# A helical minibinder against an HTH cro/C1-type domain protein

A protein surface that mixes small hydrocarbon side chains with polar groups poses a chemical problem: a binder must bury the former without stranding the latter away from water. The target here, an HTH cro/C1-type domain-containing protein from Paracoccaceae, presents such a surface. All structures and binding effects below are computed rather than measured.

Target sequence: MAKLNKYLEAAKLGQAVFSESIGVTQATVSRLARGKMVPSLELALAIEVVTNGAVPVSSWVTPQPANPSSDIIQEAS

Starting binder, 77 residues: SPLTEAEAIRQLRFMTRMVLRGRAGRRLSAADIATFRRFRREFRAAVRSGEIDPSKDMLYLIHGNVMEQVERVLAAQ

Here is the predicted structure of the unmutated complex.
Amino acid sequence: MAKLNKYLEAAKLGQAVFSESIGVTQATVSRLARGKMVPSLELALAIEVVTNGAVPVSSWVTPQPANPSSDIIQEAS
Amino acid sequence: SPLTEAEAIRQLRFMTRMVLRGRAGRRLSAADIATFRRFRREFRAAVRSGEIDPSKDMLYLIHGNVMEQVERVLAAQ
């Protein structure tokens, strides 16, 4: 679960209203909240603004546990 | 006109773009600043009259938080 999910639950904010505030579909918000996609930089920045920093751009980078075989690129953008 | 949810979402998207532009180091246009000041007057009037209550509705709380972010961007220019 992405940090966005915790924000929406804590704020008791419906995915439909949130999706309209950032200009995407409710289905897109569902996928973002469940960690099934990573937003574009532009969308991540909009989410950071709308959530007043509670869901910063850096929250979409998932650090791997100490695992030398990982090829996941960690990037904050 | 009353500050409907649809209008509040439209204003929120406009102000979010202002915040992002300002944080990117771009100068905000005089026209956008005038539009923002009109939105700010409308929001304040709606709160004063009791038409909206940011303490009871997260959409209007978010609106107010993004307005504050615009103010900070403008102060930095």

Binder helix 1 lies against target Glu20, Ser21, Leu45, Ala46 and Val49, while helix 3 reaches target Ala11, Leu13, Val49, Val50 and Asn52. Substitutions are always in the binder, and each mutant is compared with the incumbent, the best design up to that point.

## The hydrophobic patch and its surroundings

The mutant with leucine in place of Val19 (helix 1) and alanine in place of Ile62 (helix 3) is predicted to bind far more weakly than the starting design. The original residues rest on target Val49 and Val50, respectively, but the mutant has no reliable pose. Added bulk at one site or lost hydrocarbon at the other could be responsible.

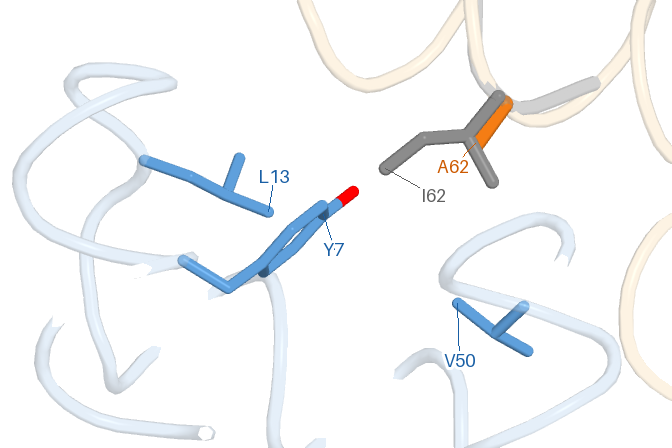
Alanine in place of Ile62 near target Tyr7, Leu13 and Val50, with the mutant laid onto the earlier pose (old side chain gray, new one orange, target residues blue). These views use one predicted model apiece and draw its polar contacts as dashes; the text goes by what most predictions agree on, which may be fewer bonds.

Isoleucine in place of Leu12 (helix 1) with aspartate in place of Glu71 (helix 3), versus the incumbent: stronger predicted binding. Leu12 sits against target Ser21, whereas isoleucine only grazes Ser21 and Val50. Neither acid at 71 holds a steady contact, so the contacts do not explain the gain. Both substitutions are carried forward.

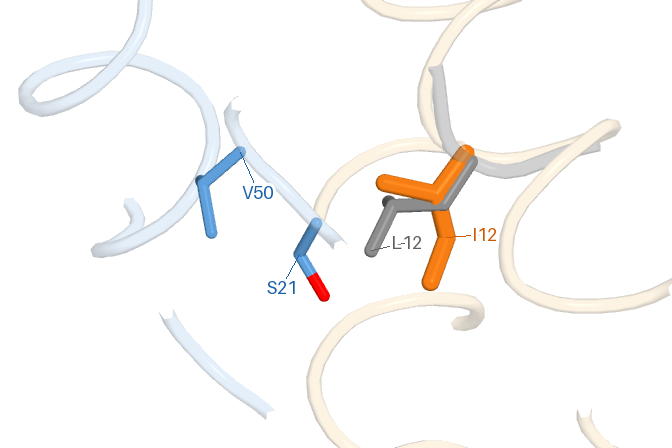
Isoleucine in place of Leu12, with target Ser21 and Val50.

Leucine in place of Ile9 (helix 1) greatly weakens predicted binding. Leucine keeps the contact with target Glu20 and adds Ser21. Elsewhere, binder Ile12 settles on target Ser21 and binder Val66 on Val50, but binder Leu20 loses target Val49. The altered branching may shift helix 1 unfavorably.

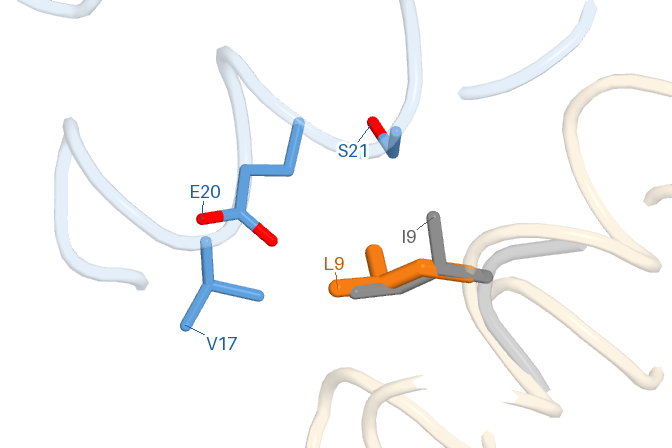
Leucine in place of Ile9, with target Val17, Glu20 and Ser21.

The mutant with alanine in place of Met58 (helix 3) is predicted to bind more strongly than the incumbent. Methionine spans target Ala11 and Leu13, while alanine meets only Leu13. A methyl group may let the helix seat comfortably without immobilizing a long, flexible side chain. This mutant becomes the incumbent.

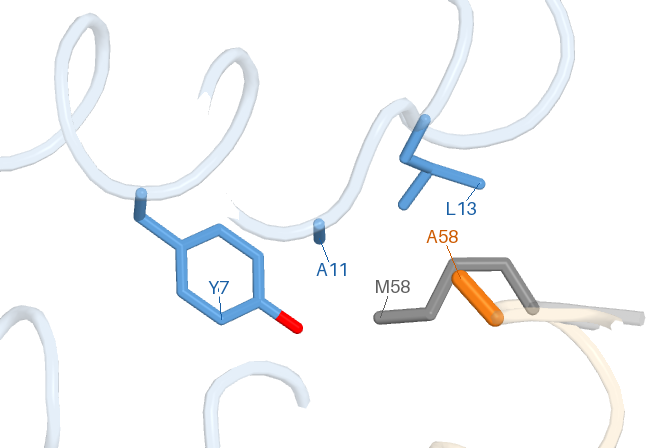
Alanine in place of Met58, with target Tyr7, Ala11 and Leu13.

## Around target Val17, Glu20 and Ser21

Asparagine in place of Glu5 (helix 1), with glutamate in place of Leu59 and histidine in place of Asn65 (helix 3), versus the incumbent: about equivalent in predicted binding. Position 5 stays free of steady contacts, 59 still rests on target Val17 and 65 on target Asn52, and binder Ile9 gains target Ser21. Glutamate's methylene groups may stand in for leucine. The incumbent stays.

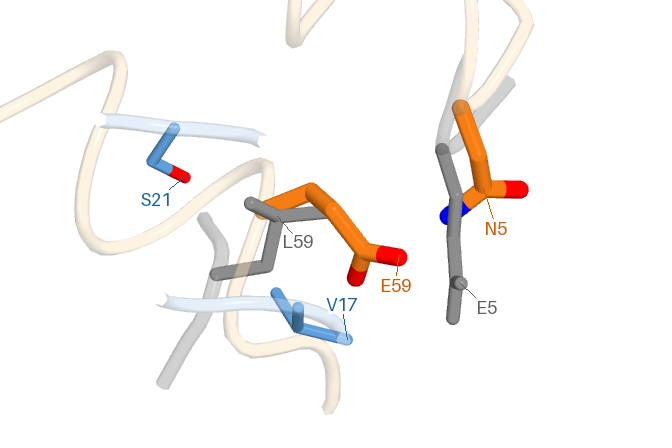
Glutamate in place of Leu59 and asparagine in place of Glu5, with target Val17 and Ser21.

Valine in place of Ile9, aspartate in place of Arg13 and serine in place of Val19, all on helix 1, sharply weaken predicted binding. The original residues lie against target Glu20, Ser21 and Val49, respectively. The mutant adopts a different pose, in which Val9 brushes target Ser58, Asp13 hydrogen-bonds to it and Ser19 has no steady partner. Shortened side chains and a reversed charge probably leave too little to hold the original arrangement.

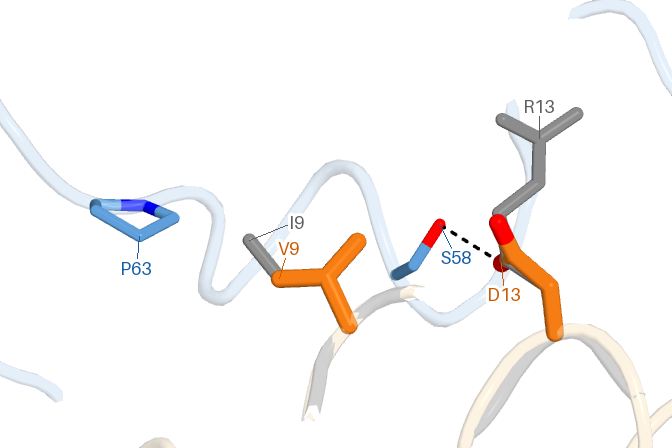
Aspartate in place of Arg13 and valine in place of Ile9 near target Ser58 and Pro63, with the old binder laid onto the new pose.

The mutant with leucine in place of Ile9, now in the Ala58 background, is expected to bind more weakly than the incumbent. Leucine again touches target Ser21 as well as Glu20. A loss in both backgrounds suggests that isoleucine's shape matters more than the extra contact.

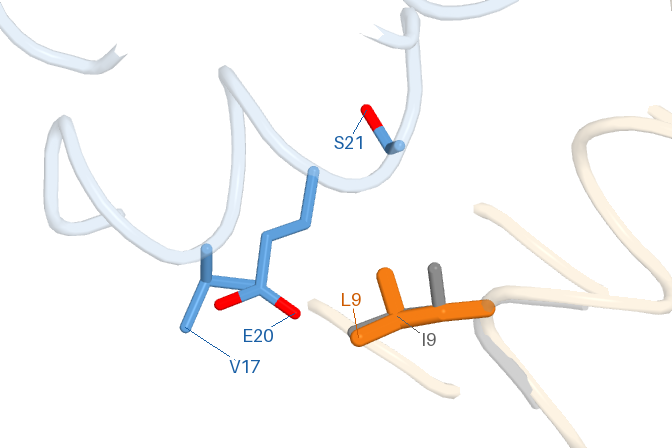
Leucine in place of Ile9, with target Val17, Glu20 and Ser21.

## Around target Ala11, Leu13 and Val17

Leucine in place of Ala58 versus the incumbent: weaker predicted binding. The side chain trades target Leu13 for Ala11. As with methionine, the larger residue seems to fit less well than alanine.

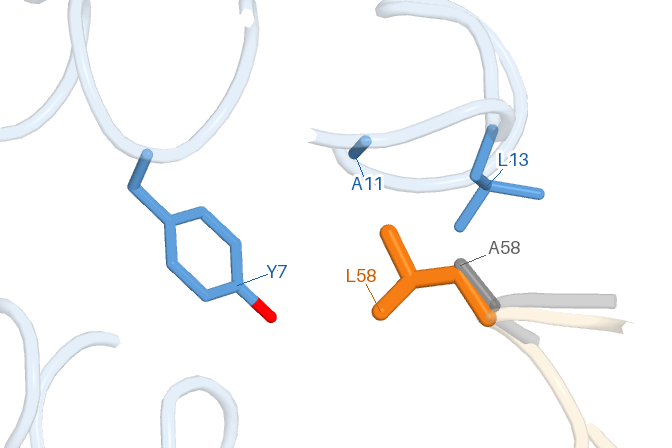
Leucine in place of Ala58, with target Tyr7, Ala11 and Leu13.

Leucine in place of both Glu5 and Ile12, with valine in place of Ala58, greatly weakens predicted binding. Leu5 finds no steady partner, Leu12 returns to target Ser21, and Val58 keeps target Leu13. The contacts reveal no clear cause, although valine adds bulk at 58 and forms helices less readily than alanine.

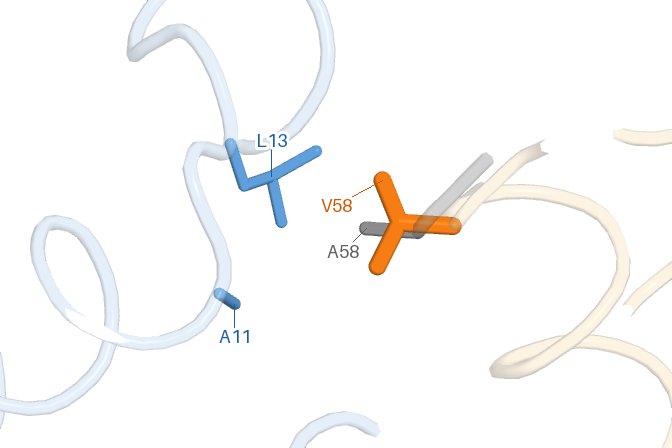
Valine in place of Ala58, with target Ala11 and Leu13.

The mutant with tryptophan in place of Glu5 and asparagine in place of Leu59 is predicted to bind far more weakly than the incumbent. Tryptophan reaches target Val17, which position 59 now only skims, and binder Val66 gains target Val50. The indole may crowd this edge, or asparagine may be too short to cover Val17 as leucine and glutamate do.

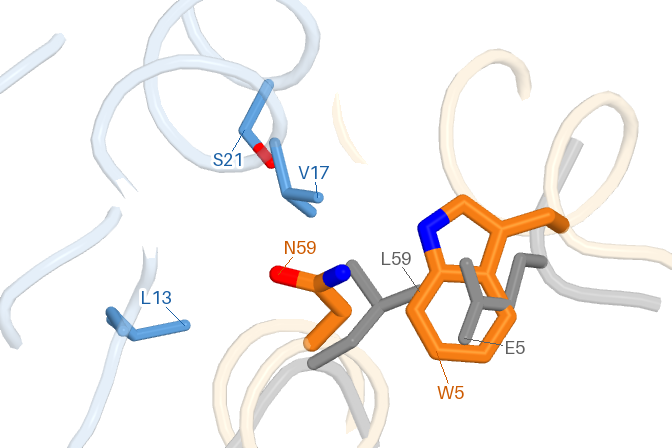
Asparagine in place of Leu59 and tryptophan in place of Glu5, with target Leu13, Val17 and Ser21.

## The hydrophobic patch and helix 1

Leucine in place of Val19 with valine in place of Leu20, both on helix 1, versus the incumbent: weaker predicted binding. Position 19 keeps target Val49, while 20 keeps target Leu45 but exchanges Val49 for Ala46. Binder Arg23 forms a salt bridge with target Glu48, and binder Leu59 loses target Val17. The swap preserves composition, so the likely cost is a poorer fit, which the salt bridge does not offset.

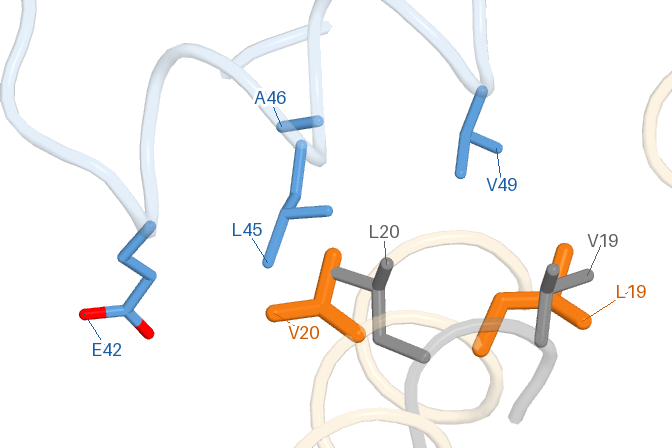
Valine in place of Leu20 and leucine in place of Val19, with target Glu42, Leu45, Ala46 and Val49.

Lysine in place of Ala58 and tyrosine in place of Ile62 severely weaken predicted binding. The incumbent uses these positions to cover target Leu13 and Val50, and the mutant cannot be placed with confidence. A charge and a bulky phenol probably suit these aliphatic partners poorly, though their effects are not separated.

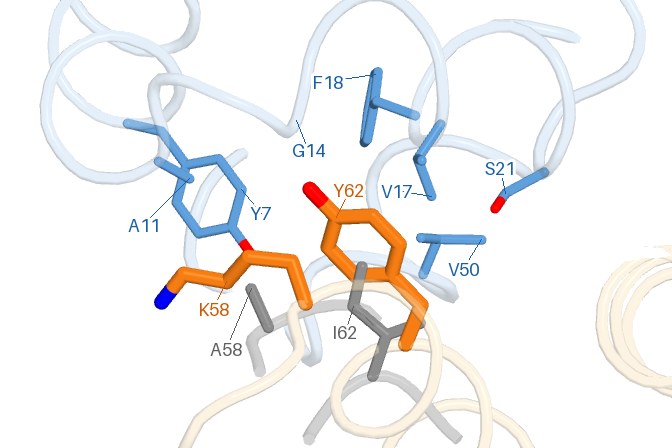
Tyrosine in place of Ile62 and lysine in place of Ala58, with target residues including Tyr7, Ala11, Val17 and Val50.

The mutant with alanine in place of both Thr16 and Val19 on helix 1 is expected to bind far more weakly than the incumbent. Thr16 lies on target Ala46 and Val49, and Val19 also covers Val49. No dependable pose emerges after truncation, plausibly because methyl groups cannot bury this patch.

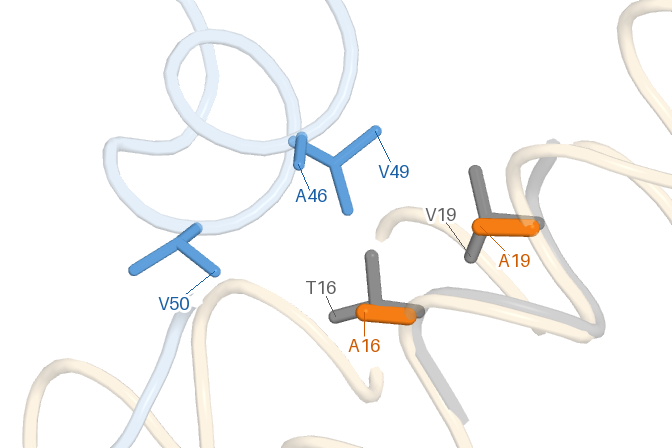
Alanine in place of Thr16 and Val19, with target Ala46, Val49 and Val50.

Leucine in place of Ala8 (helix 1) versus the incumbent: weaker predicted binding. Neither residue touches the target steadily, so any cause is probably indirect, perhaps in the binder's own packing.

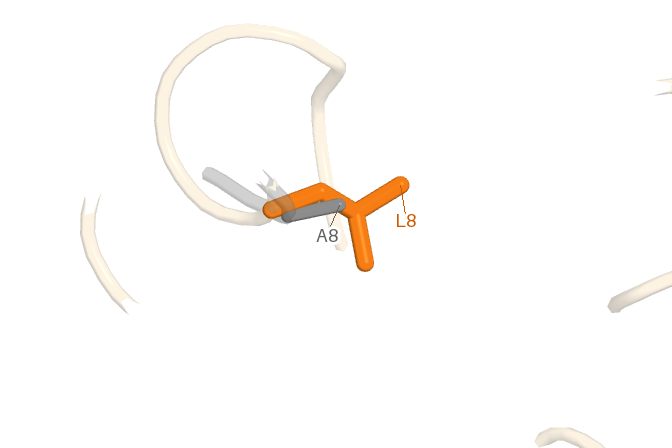
Leucine in place of Ala8, with no target residue near enough to draw.

## Helix 3 near target Asn52

Asparagine in place of Leu61, glutamine in place of His63 and glycine in place of Asn65, all on helix 3, strengthen predicted binding. Positions 61 and 63 have no steady target contact before or after, while 65 goes from resting on target Asn52 to scarcely reaching it. Glycine may give that loop room, but no mutant isolates its contribution. All three substitutions are carried forward.

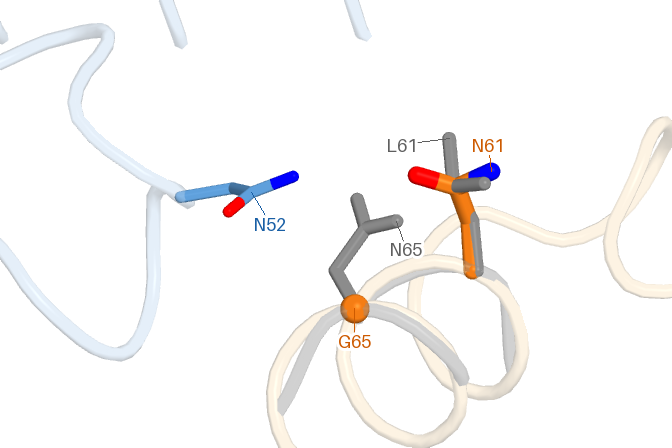
Glycine in place of Asn65 and asparagine in place of Leu61, with target Asn52.

The mutant with phenylalanine in place of Leu20, plus isoleucine in place of Gln69 and histidine in place of Arg72 on helix 3, is predicted to bind far more weakly than the incumbent. Leu20 covers target Leu45 and Val49. Gln69 lies against target Val49 and Asn52, hydrogen-bonding to the former's backbone and to the latter, and Arg72 grazes Asn52. The mutant's pose is uncertain. Isoleucine cannot supply those hydrogen bonds, and the ring at 20 may also be too large.

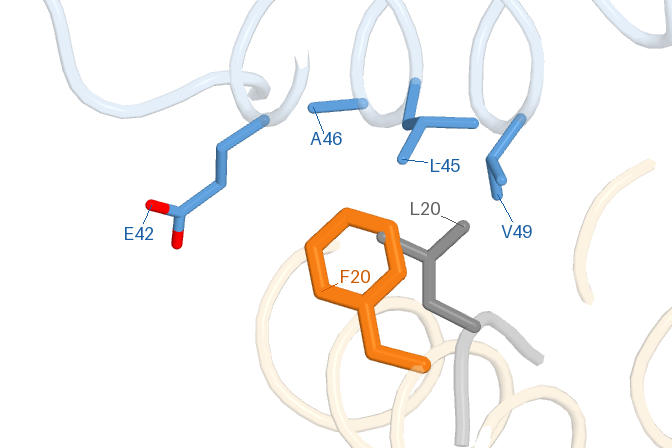
Phenylalanine in place of Leu20, with target Glu42, Leu45, Ala46 and Val49.

Methionine in place of Arg72 versus the incumbent: roughly equivalent predicted binding. The faint contact with target Asn52 disappears, suggesting that neither it nor the charge contributes much. Arginine is retained.

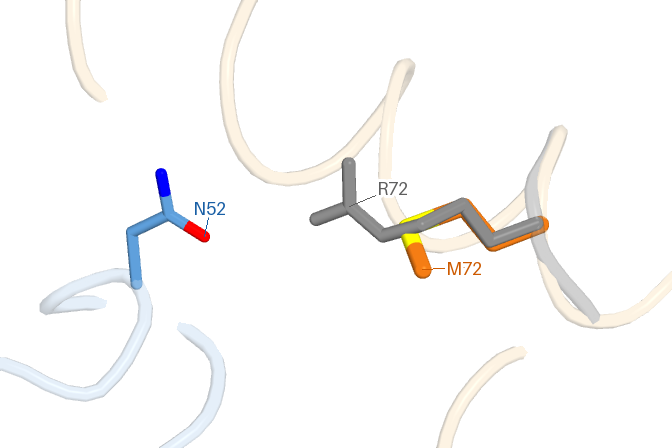
Methionine in place of Arg72, with target Asn52.

## The rim of the interface

Histidine in place of Glu5, valine in place of Ile9 and alanine in place of Arg13 greatly weaken predicted binding. Position 5 loses a slight touch on target Val17, Val9 keeps target Glu20, and Ala13 no longer reaches target Ser21. Reduced coverage by helix 1 is a plausible cause, but since both mutants that replace Arg13 also carry Val9, the two effects remain entangled.

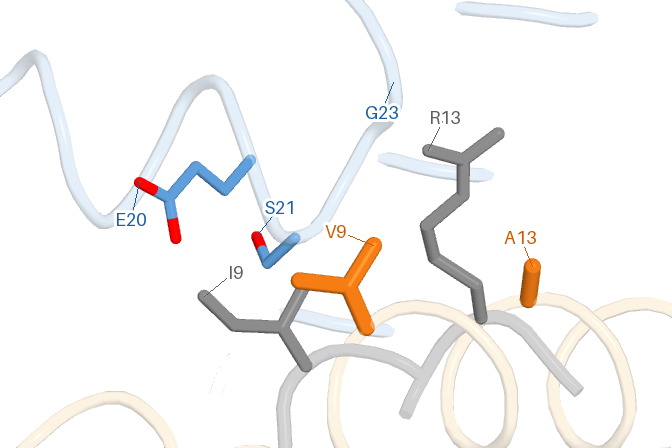
Valine in place of Ile9 and alanine in place of Arg13, with target Glu20, Ser21 and Gly23.

The mutant with phenylalanine in place of Ala58 and glutamine in place of Gly65 is expected to bind far more weakly than the incumbent. The ring adds target Tyr7 and Ala11 to Leu13, and glutamine settles against target Asn52 with a hydrogen bond. Binder Leu20 gains target Ala46, but binder Leu59 loses target Val17. The larger side chains may prop helix 3 out of position despite their new contacts.

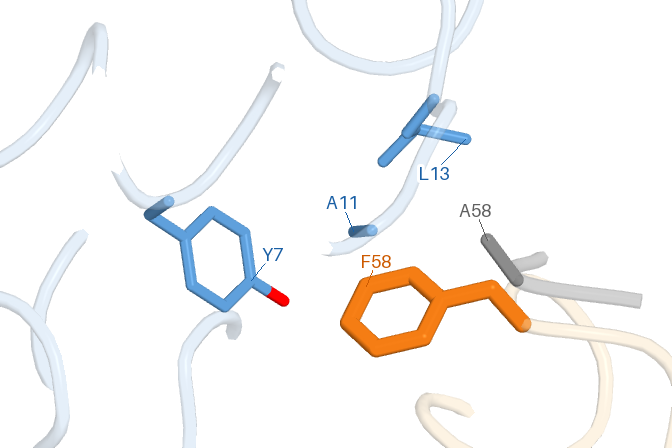
Phenylalanine in place of Ala58, with target Tyr7, Ala11 and Leu13.

## The interface as a whole

The best design carries Ile12, Ala58, Asn61, Gln63, Gly65 and Asp71. Its modelled interface is confident, and it is predicted to bind far more strongly than the starting design.

Final sequence: SPLTEAEAIRQIRFMTRMVLRGRAGRRLSAADIATFRRFRREFRAAVRSGEIDPSKDALYNIQGGVMEQVDRVLAAQ

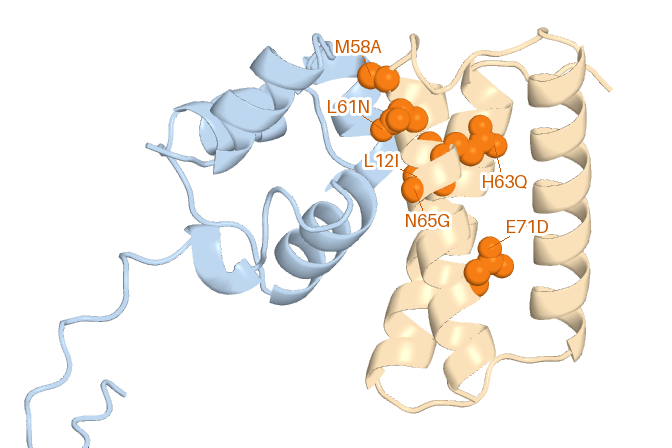
The final complex, with the target pale blue, the binder pale orange and side chains that differ from the start as orange spheres.

The predictions favor compact, largely aliphatic packing centered on target Val49. Binder Thr16, Val19, Leu20 and Val66 cover that residue and its neighbors, Ile62 covers target Val50, and the amide of Gln69 hydrogen-bonds to the target's Val49 backbone and Asn52. At the rim, the favored arrangement has isoleucine at 9 against target Glu20, the long Arg13 over target Ser21, alanine at 58 against target Leu13, and a side chain at 59 long enough to cover target Val17. Glycine at 65 belongs to a favorable combination, and position 72 tolerates losing its charge.

The predictions disfavor leucine at 8 or 9 and larger residues at 58. They also argue against truncating, enlarging or swapping the residues on the hydrophobic patch and against removing the amide at 69, although that evidence comes from combined substitutions. On this surface, close fit appears to matter more than additional contacts.